A two-helix minibinder against dTDP-4-dehydrorhamnose 3,5-epimerase

The surface that the binder covers on this bacterial enzyme, dTDP-4-dehydrorhamnose 3,5-epimerase, is built mostly from loops, with short stretches of strand and helix alongside. It mixes hydrophobic side chains with charged groups and exposed backbone. All structures and effects on binding described here are computed, and none has been tested by experiment.

Target sequence: MQVTALEIPGLVLFSQAQHHDHRGYFAETFRRNEFVTACGDVALVQDNVSWSQQGVLRGLHFQHRQPQGKLVQVLNGQVFDVAVDLRPDSACFGQHIGMRLTPGQSLWLPPGFAHGFYTLSDEAVVAYKCSAYFAPDDQYSIRFDDPTLAIDWPWLPDPFDPNQQLLIISDNDAKAPRLSELGLFS

Starting binder sequence: SEEEKKRKLRENKKTFFKQMDKLIEEYDRAKAEGKREEAKEAKRRQKELIRKFRERQAEIFSS

In silico complex, binder last:
């Protein structure tokens, strides 16, 4: 297992071997002793999974009073994964990392980050382990095209309209406030 | 001190969001009215403000 600290403090990329044969592959997806060494003794209390078709964007999501650390993994497919630093006292507040995430990789977002992704492959299965339970009264979204964050999403072309980008997004995420409109950070 | 750094970081964010909100409103208005050059200038100012904000955050953190 290879462990890489990313440019924004606290973001950690894990790279794990996949053992292929004629049936498919086998891989470890989580090893607690290596996680604790890199990220600290964080309890991971809830696991979630999503299935998404190509062009689906989910995010940007976070909890504010009950912040979640997330160990994000792609079990199948490929996504452009985004982590945004929203920690109140961070020198990197409002900065983001975006990267292609594929099977055999896990990205740790410590508490205080917002998370989202855009599905590049025909489909993707994304799983993540959370350090805090889902709290519906503390769930917030930031608009994916927020001008402050200025995320450069790798938009795919819409196969049915060449003048449009392929974007499949929930109403909630599409209508999410801009970062400045949340009133949580000033 | 650590408390002084935290205070400066919070004040810089407060100033940044106040200024950024105005530039976002200028951009939205210019786009809605079809004023392409005003929209471009508002967007340029947004990018410059973000750059200055990040520089100030780094200065405070390293002080």
């Amino acid at each position: 297992m290879q462990v890489t600290a990313l440019e924004i403090p606290g973001l950690v990329l894990f790279s794990q071997a996949q053992h292929h044969d004629h049936r498919g592959y086998f891989a470890e997806t989580f090893r607690r002793n290596e996680f604790v060494t890199a990220c600290g003794d964080v309890a991971l209390v809830q696991d979630n999974v999503s299935w998404s078709q190509q062009g689906v964007l989910r995010g940007l999501h976070f909890q504010h009073r009950q912040p979640q650390g997330k160990l994000v993994q792609v079990l199948n497919g490929q996504v452009f994964d985004v982590a945004v630093d929203l920690r109140p006292d961070s020198a990197c507040f409002g900065q983001h990392i975006g990267m292609r995430l594929t099977p055999g990789q896990s990205l740790w977002l410590p508490p205080g980050f917002a998370h989202g992704f855009y599905t590049l492959s025909d489909e993707a299965v994304v799983a993540y382990k959370c350090s805090a339970y889902f709290a519906p009264d503390d769930q917030y979204s930031i608009r994916f095209d927020d001008p402050t964050l200025a995320i450069d999403w790798p938009w795919l072309p819409d196969p049915f309209d060449p003048n449009q980008q392929l974007l499949i997004i929930s109403d909630n995420d599409a209508k999410a406030p801009r970062l400045s409109e949340l009133g949580l950070f000033s | 001190s650590e408390e002084e750094k935290k205070r400066k970081l919070r004040e810089n964010k407060k100033t940044f969001f106040k200024q950024m909100d105005k530039l976002i409103e200028e951009y939205d208005r210019a786009k809605a009215e079809g004023k392409r050059e005003e929209a471009k200038e508002a967007k340029r100012r947004q990018k410059e403000l973000i750059r200055k904000f990040r520089e100030r955050q780094a200065e405070i953190f390293s002080s």

The binder has 63 residues. At the start, its first helix runs from the target's P88 and D89, past F93, to P147, T148 and the segment from R178 to S180. Its second helix meets the target's S90, A91, Q95 and T148. Each step mutates the template, meaning the best design so far, and is compared with it.

1. I to V at position 24, in the first helix, leaves predicted binding about the same. The isoleucine rests against the target's P147 and R178, while the shorter valine reaches only P147. The contact with R178 therefore seems to add little. The template keeps I24.

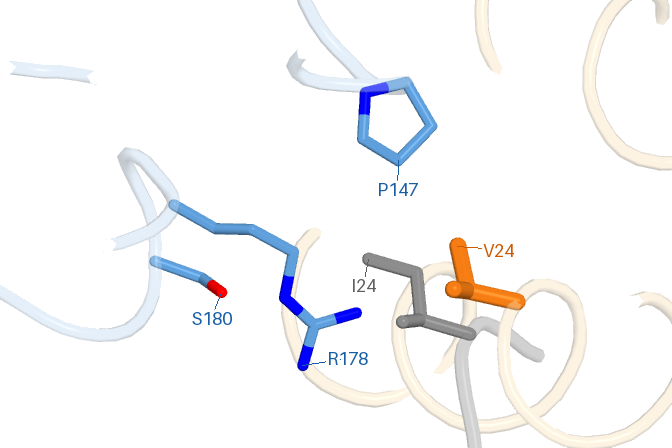
I to V at position 24 near the target's P147, R178 and S180, with the old side chain in gray, the new one in orange and target residues in blue. Each close-up shows one of several predicted models, with close polar atoms joined by dashes; the description keeps to bonds found in a majority of the models.

2. F to M at position 61, near the end of the second helix, is predicted to impair binding. The phenylalanine covers the target's A91, but with methionine the binder cannot be placed reliably. A flat ring may cover this small methyl group better than a flexible chain does. F61 stays.

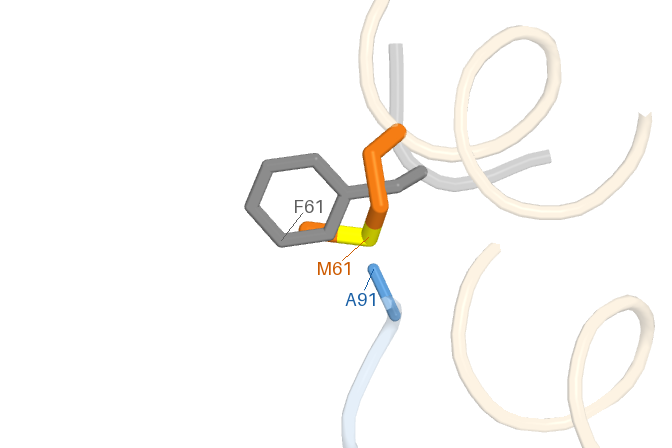
F to M at position 61, beside the target's A91.

3. F to Y at position 16, together with F to L at position 53, ranks far lower. In the template, F16 on the first helix leans on the target's T148, and F53 on the second only grazes the target's F93. The variant has no dependable binding position. The added hydroxyl could be hard to accommodate, or losing the ring at 53 could loosen the helix pair, but the two cannot be separated. Neither mutation is kept.

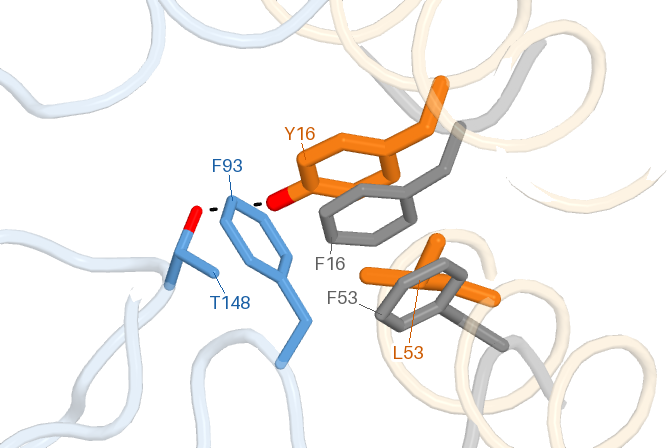
F to Y at position 16 and F to L at position 53, with the target's F93 and T148.

4. F to W at position 17 and F to Y at position 61 are computed to be strongly unfavorable as a pair. The binder's F17 sits among the target's F93, L179 and S180, while F61 lies over A91. With both rings enlarged, the modeled complex becomes uncertain. Crowding around position 17 is plausible, though the tyrosine may share the blame. The template is unchanged.

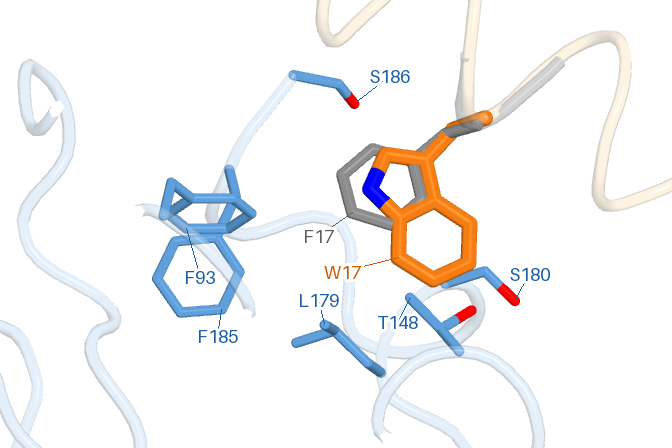
F to W at position 17, overlaid on the earlier design's pose, with the target's F93, T148, L179, S180, F185 and S186.

5. F to H at position 61 ranks about level with the template. Histidine lies against the target's A91 just as phenylalanine does. Set beside the methionine result, this suggests that a flat ring matters more here than hydrophobicity. With nothing gained, F61 remains.

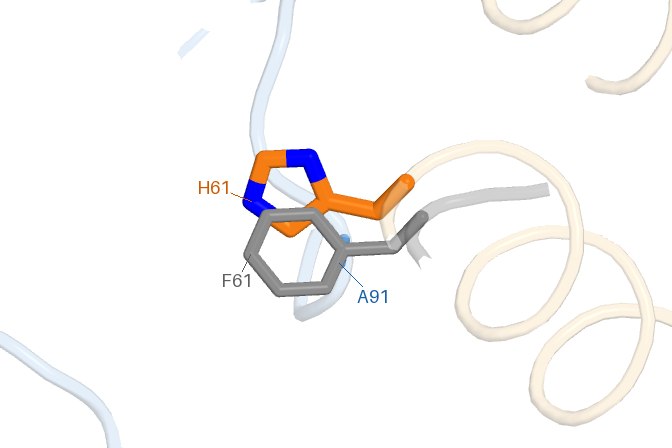
F to H at position 61, next to the target's A91.

6. I to L at position 24 is expected to reduce affinity sharply. Isoleucine contacts the target's P147 and R178, whereas the leucine variant yields no trustworthy arrangement. Valine is tolerated and, like isoleucine, branches at the beta carbon, so the site may prefer that shape to leucine's more distant branch. I24 is retained.

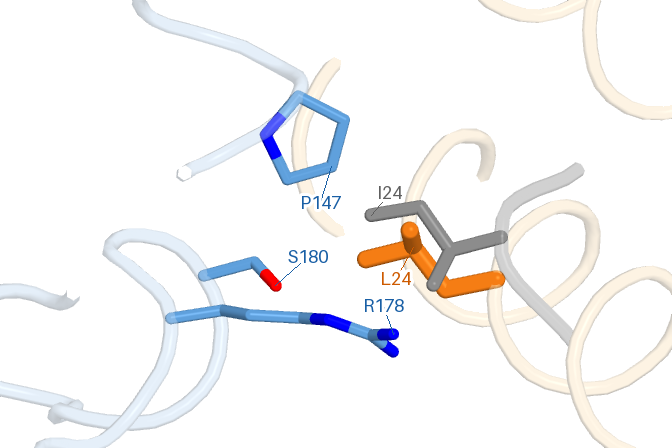
I to L at position 24, with the target's P147, R178 and S180.

7. K to R at position 13, in the first helix, is predicted to improve binding greatly. The lysine hydrogen-bonds to the backbone of the target's P88 and lies against F93. Arginine does the same and also reaches the target's F185, touching it and hydrogen-bonding to its backbone. Its broad guanidinium group can donate hydrogen bonds in several directions, which probably lets it bridge the two loops.

Elsewhere, the salt bridge to the target's R178 passes from the binder's D28 to D21, and M20 gains contact with the target's T148. The binder's I50 and Q57 lose their packing against T148 and A91, respectively. The R13 variant becomes the template.

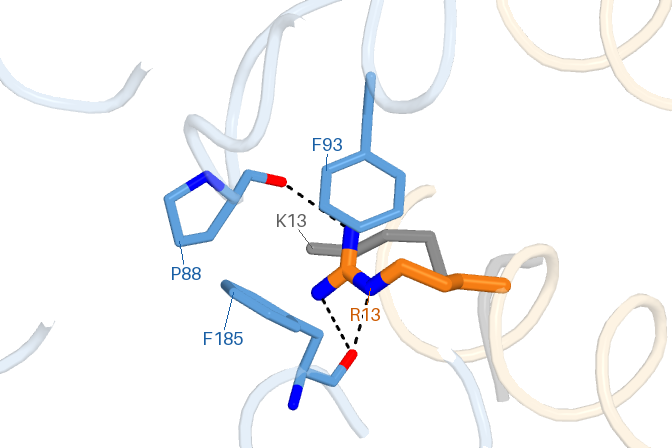
K to R at position 13, with the target's P88, F93 and F185.

8. M to I at position 20, combined with D to E at position 21, ranks lower. Methionine spans the target's P147 and T148, but isoleucine touches only T148. Glutamate preserves the salt bridge to the target's R178 and the hydrogen bond to S180, yet brings its negative charge close to the target's E181. Either the lost contact or the repulsion could account for the decline, which comes even though the binder's I50 and Q57 recover their packing. Both mutations are dropped.

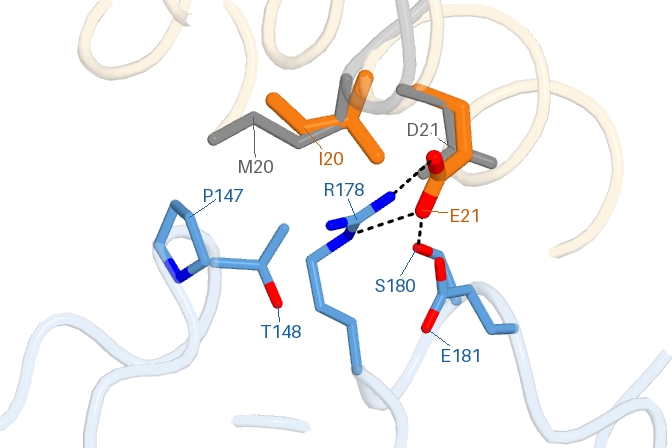
M to I at position 20 and D to E at position 21, with the target's P147, T148, R178, S180 and E181.

9. M to F at position 20 with F to A at position 61 is computed to be unfavorable. The new phenylalanine touches the target's P147 and T148, as methionine does, but alanine scarcely reaches A91. A salt bridge from the binder's R10 to the target's D89 and contact between I50 and T148 do not compensate. Uncovering A91 would fit the earlier results at position 61, although this pair does not isolate it. The template stands.

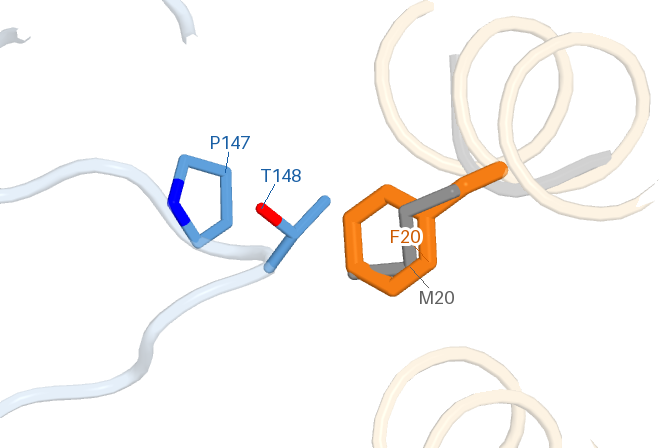
M to F at position 20, against the target's P147 and T148.

10. D to V at position 21 is predicted to impair binding severely. Aspartate forms a salt bridge with the target's R178 and a hydrogen bond with S180. Valine can make neither and merely brushes S180. The binder's D28 takes over the salt bridge and I50 meets the target's T148, while M20 loses it. A charge at 28 thus seems a poor substitute for a carboxylate that engages both partners from 21. D21 stays.

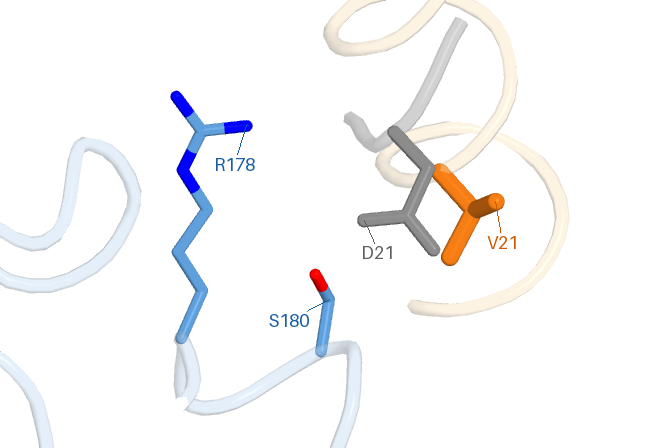
D to V at position 21, facing the target's R178 and S180.

11. F to L at position 16 plus F to A at position 17 is expected to reduce affinity greatly. Leucine still touches the target's T148, but alanine gives up the ring's contacts with F93 and L179 and hardly meets S180. The binder's L9 and M20 also lose their target contacts, while I50 and Q57 gain some. The space vacated at 17 is the likelier cause, though the leucine may contribute. Neither mutation is carried forward.

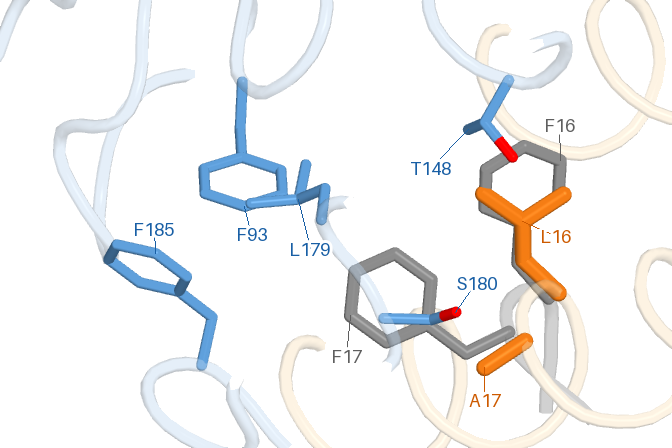
F to L at position 16 and F to A at position 17, with the target's F93, T148, L179, S180 and F185.

12. F to W at position 16, along with K to M at position 47, is predicted to improve binding. Phenylalanine touches only the target's T148, whereas the larger indole extends to F93 and G94 as well. On the second helix, the lysine has no lasting target contact, but methionine settles against the target's A150. The binder's F17 also gains the target's F185 and S186, and Q57 hydrogen-bonds to the backbone of S90, although M20 loses P147. Both mutations add nonpolar contact, so either or both may be responsible. They enter the template together.

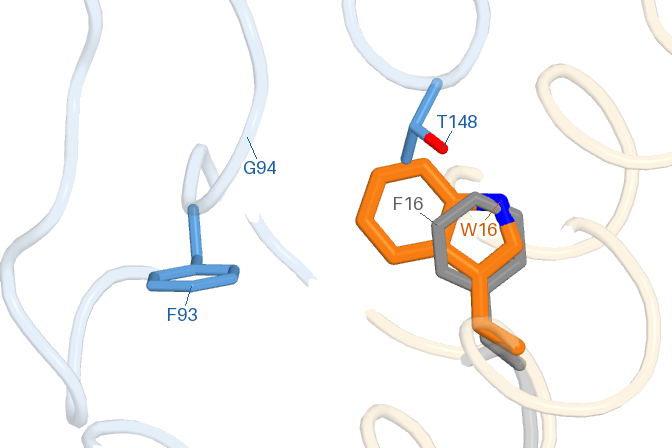
F to W at position 16, with the target's F93, G94 and T148.

13. F to H at position 17 and D to V at position 21 together rank far lower. In the template, F17 is surrounded by the target's F93, L179, S180, F185 and S186, and D21 holds R178 and S180. The variant cannot be positioned with any certainty. Valine at 21 is already costly alone, so this says little about the histidine. The template keeps F17 and D21.

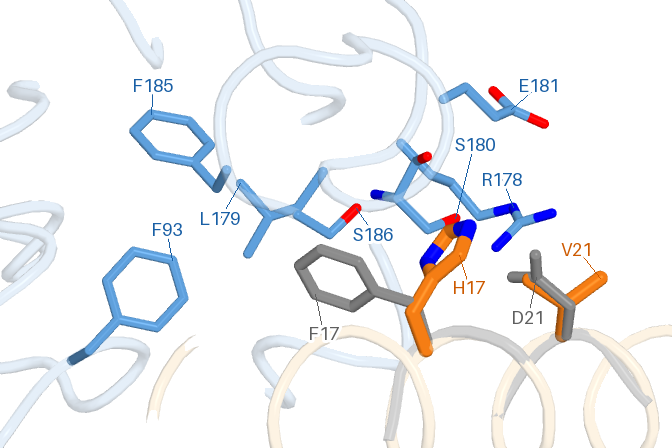
F to H at position 17 and D to V at position 21, overlaid on the earlier design's pose, with the target's F93, R178 to E181, F185 and S186.

14. F to Y at position 17 paired with D to W at position 21 is computed to be highly unfavorable. No credible complex emerges to show what replaces the old contacts. Tryptophan removes the carboxylate that engages the target's R178 and S180, and tyrosine adds a hydroxyl to the ring nestled by F93 and L179. Either could be disruptive, and both are discarded.

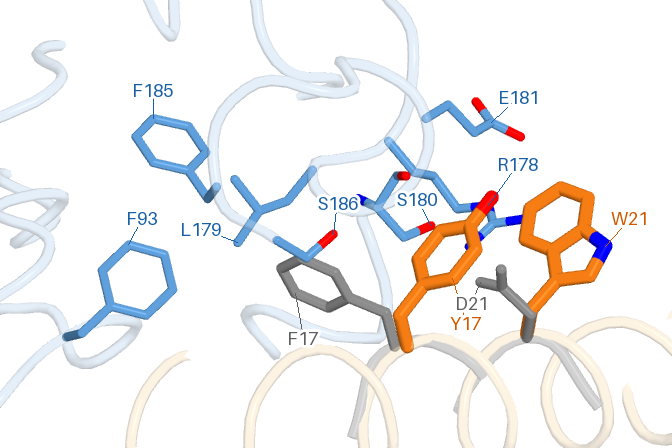
F to Y at position 17 and D to W at position 21, overlaid on the earlier design's pose, with the target's F93, R178 to E181, F185 and S186.

15. R to Y at position 13 is expected to reduce affinity drastically. Arginine lies against the target's P88, F93 and F185 and hydrogen-bonds to the backbones of P88 and F185. With tyrosine, the binder's placement is unresolved. A rigid ring with one hydroxyl presumably cannot reproduce that bridge. R13 remains.

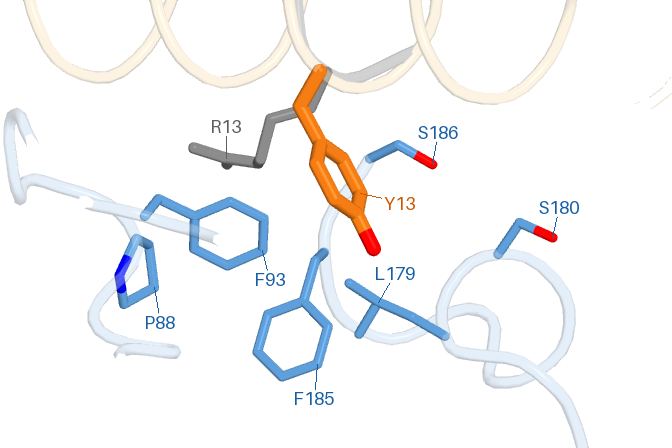
R to Y at position 13, overlaid on the earlier design's pose, with the target's P88, F93, L179, S180, F185 and S186.

The best design overall comes from step 12 and carries K to R at position 13, F to W at position 16 and K to M at position 47. It ranks far higher than the starting binder, and its interface is predicted with confidence.

Final binder sequence: SEEEKKRKLRENRKTWFKQMDKLIEEYDRAKAEGKREEAKEAKRRQMELIRKFRERQAEIFSS

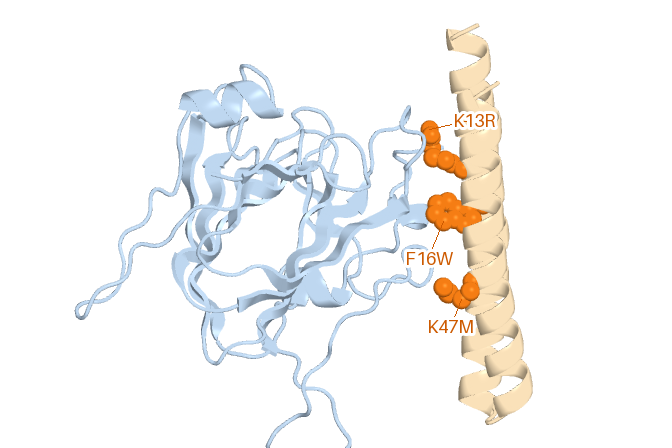
The whole final complex, with the target in pale blue, the binder in pale orange and the side chains that differ from the start as orange spheres.

Against this target, the predictions favor a first helix that gathers side chains around the target's F93. The clearest preference is for arginine at binder position 13, bridging the backbones of the target's P88 and F185. Next to it, tryptophan at 16 covers the target's F93, G94 and T148, and is favored in combination with methionine at 47 against A150. Phenylalanine at 17 fills the space by the target's F93, L179 and F185. Every replacement tried there ranks far lower, though always alongside another mutation.

Farther along, the models favor aspartate at binder position 21 for the target's R178 and S180, and beta-branched isoleucine or valine at 24 for P147. At 61, phenylalanine or histidine provides a flat ring over the target's A91. They argue against tyrosine at 13, valine at 21, leucine at 24 and methionine at 61, and more tentatively against a longer acidic side chain at 21 that approaches the target's E181.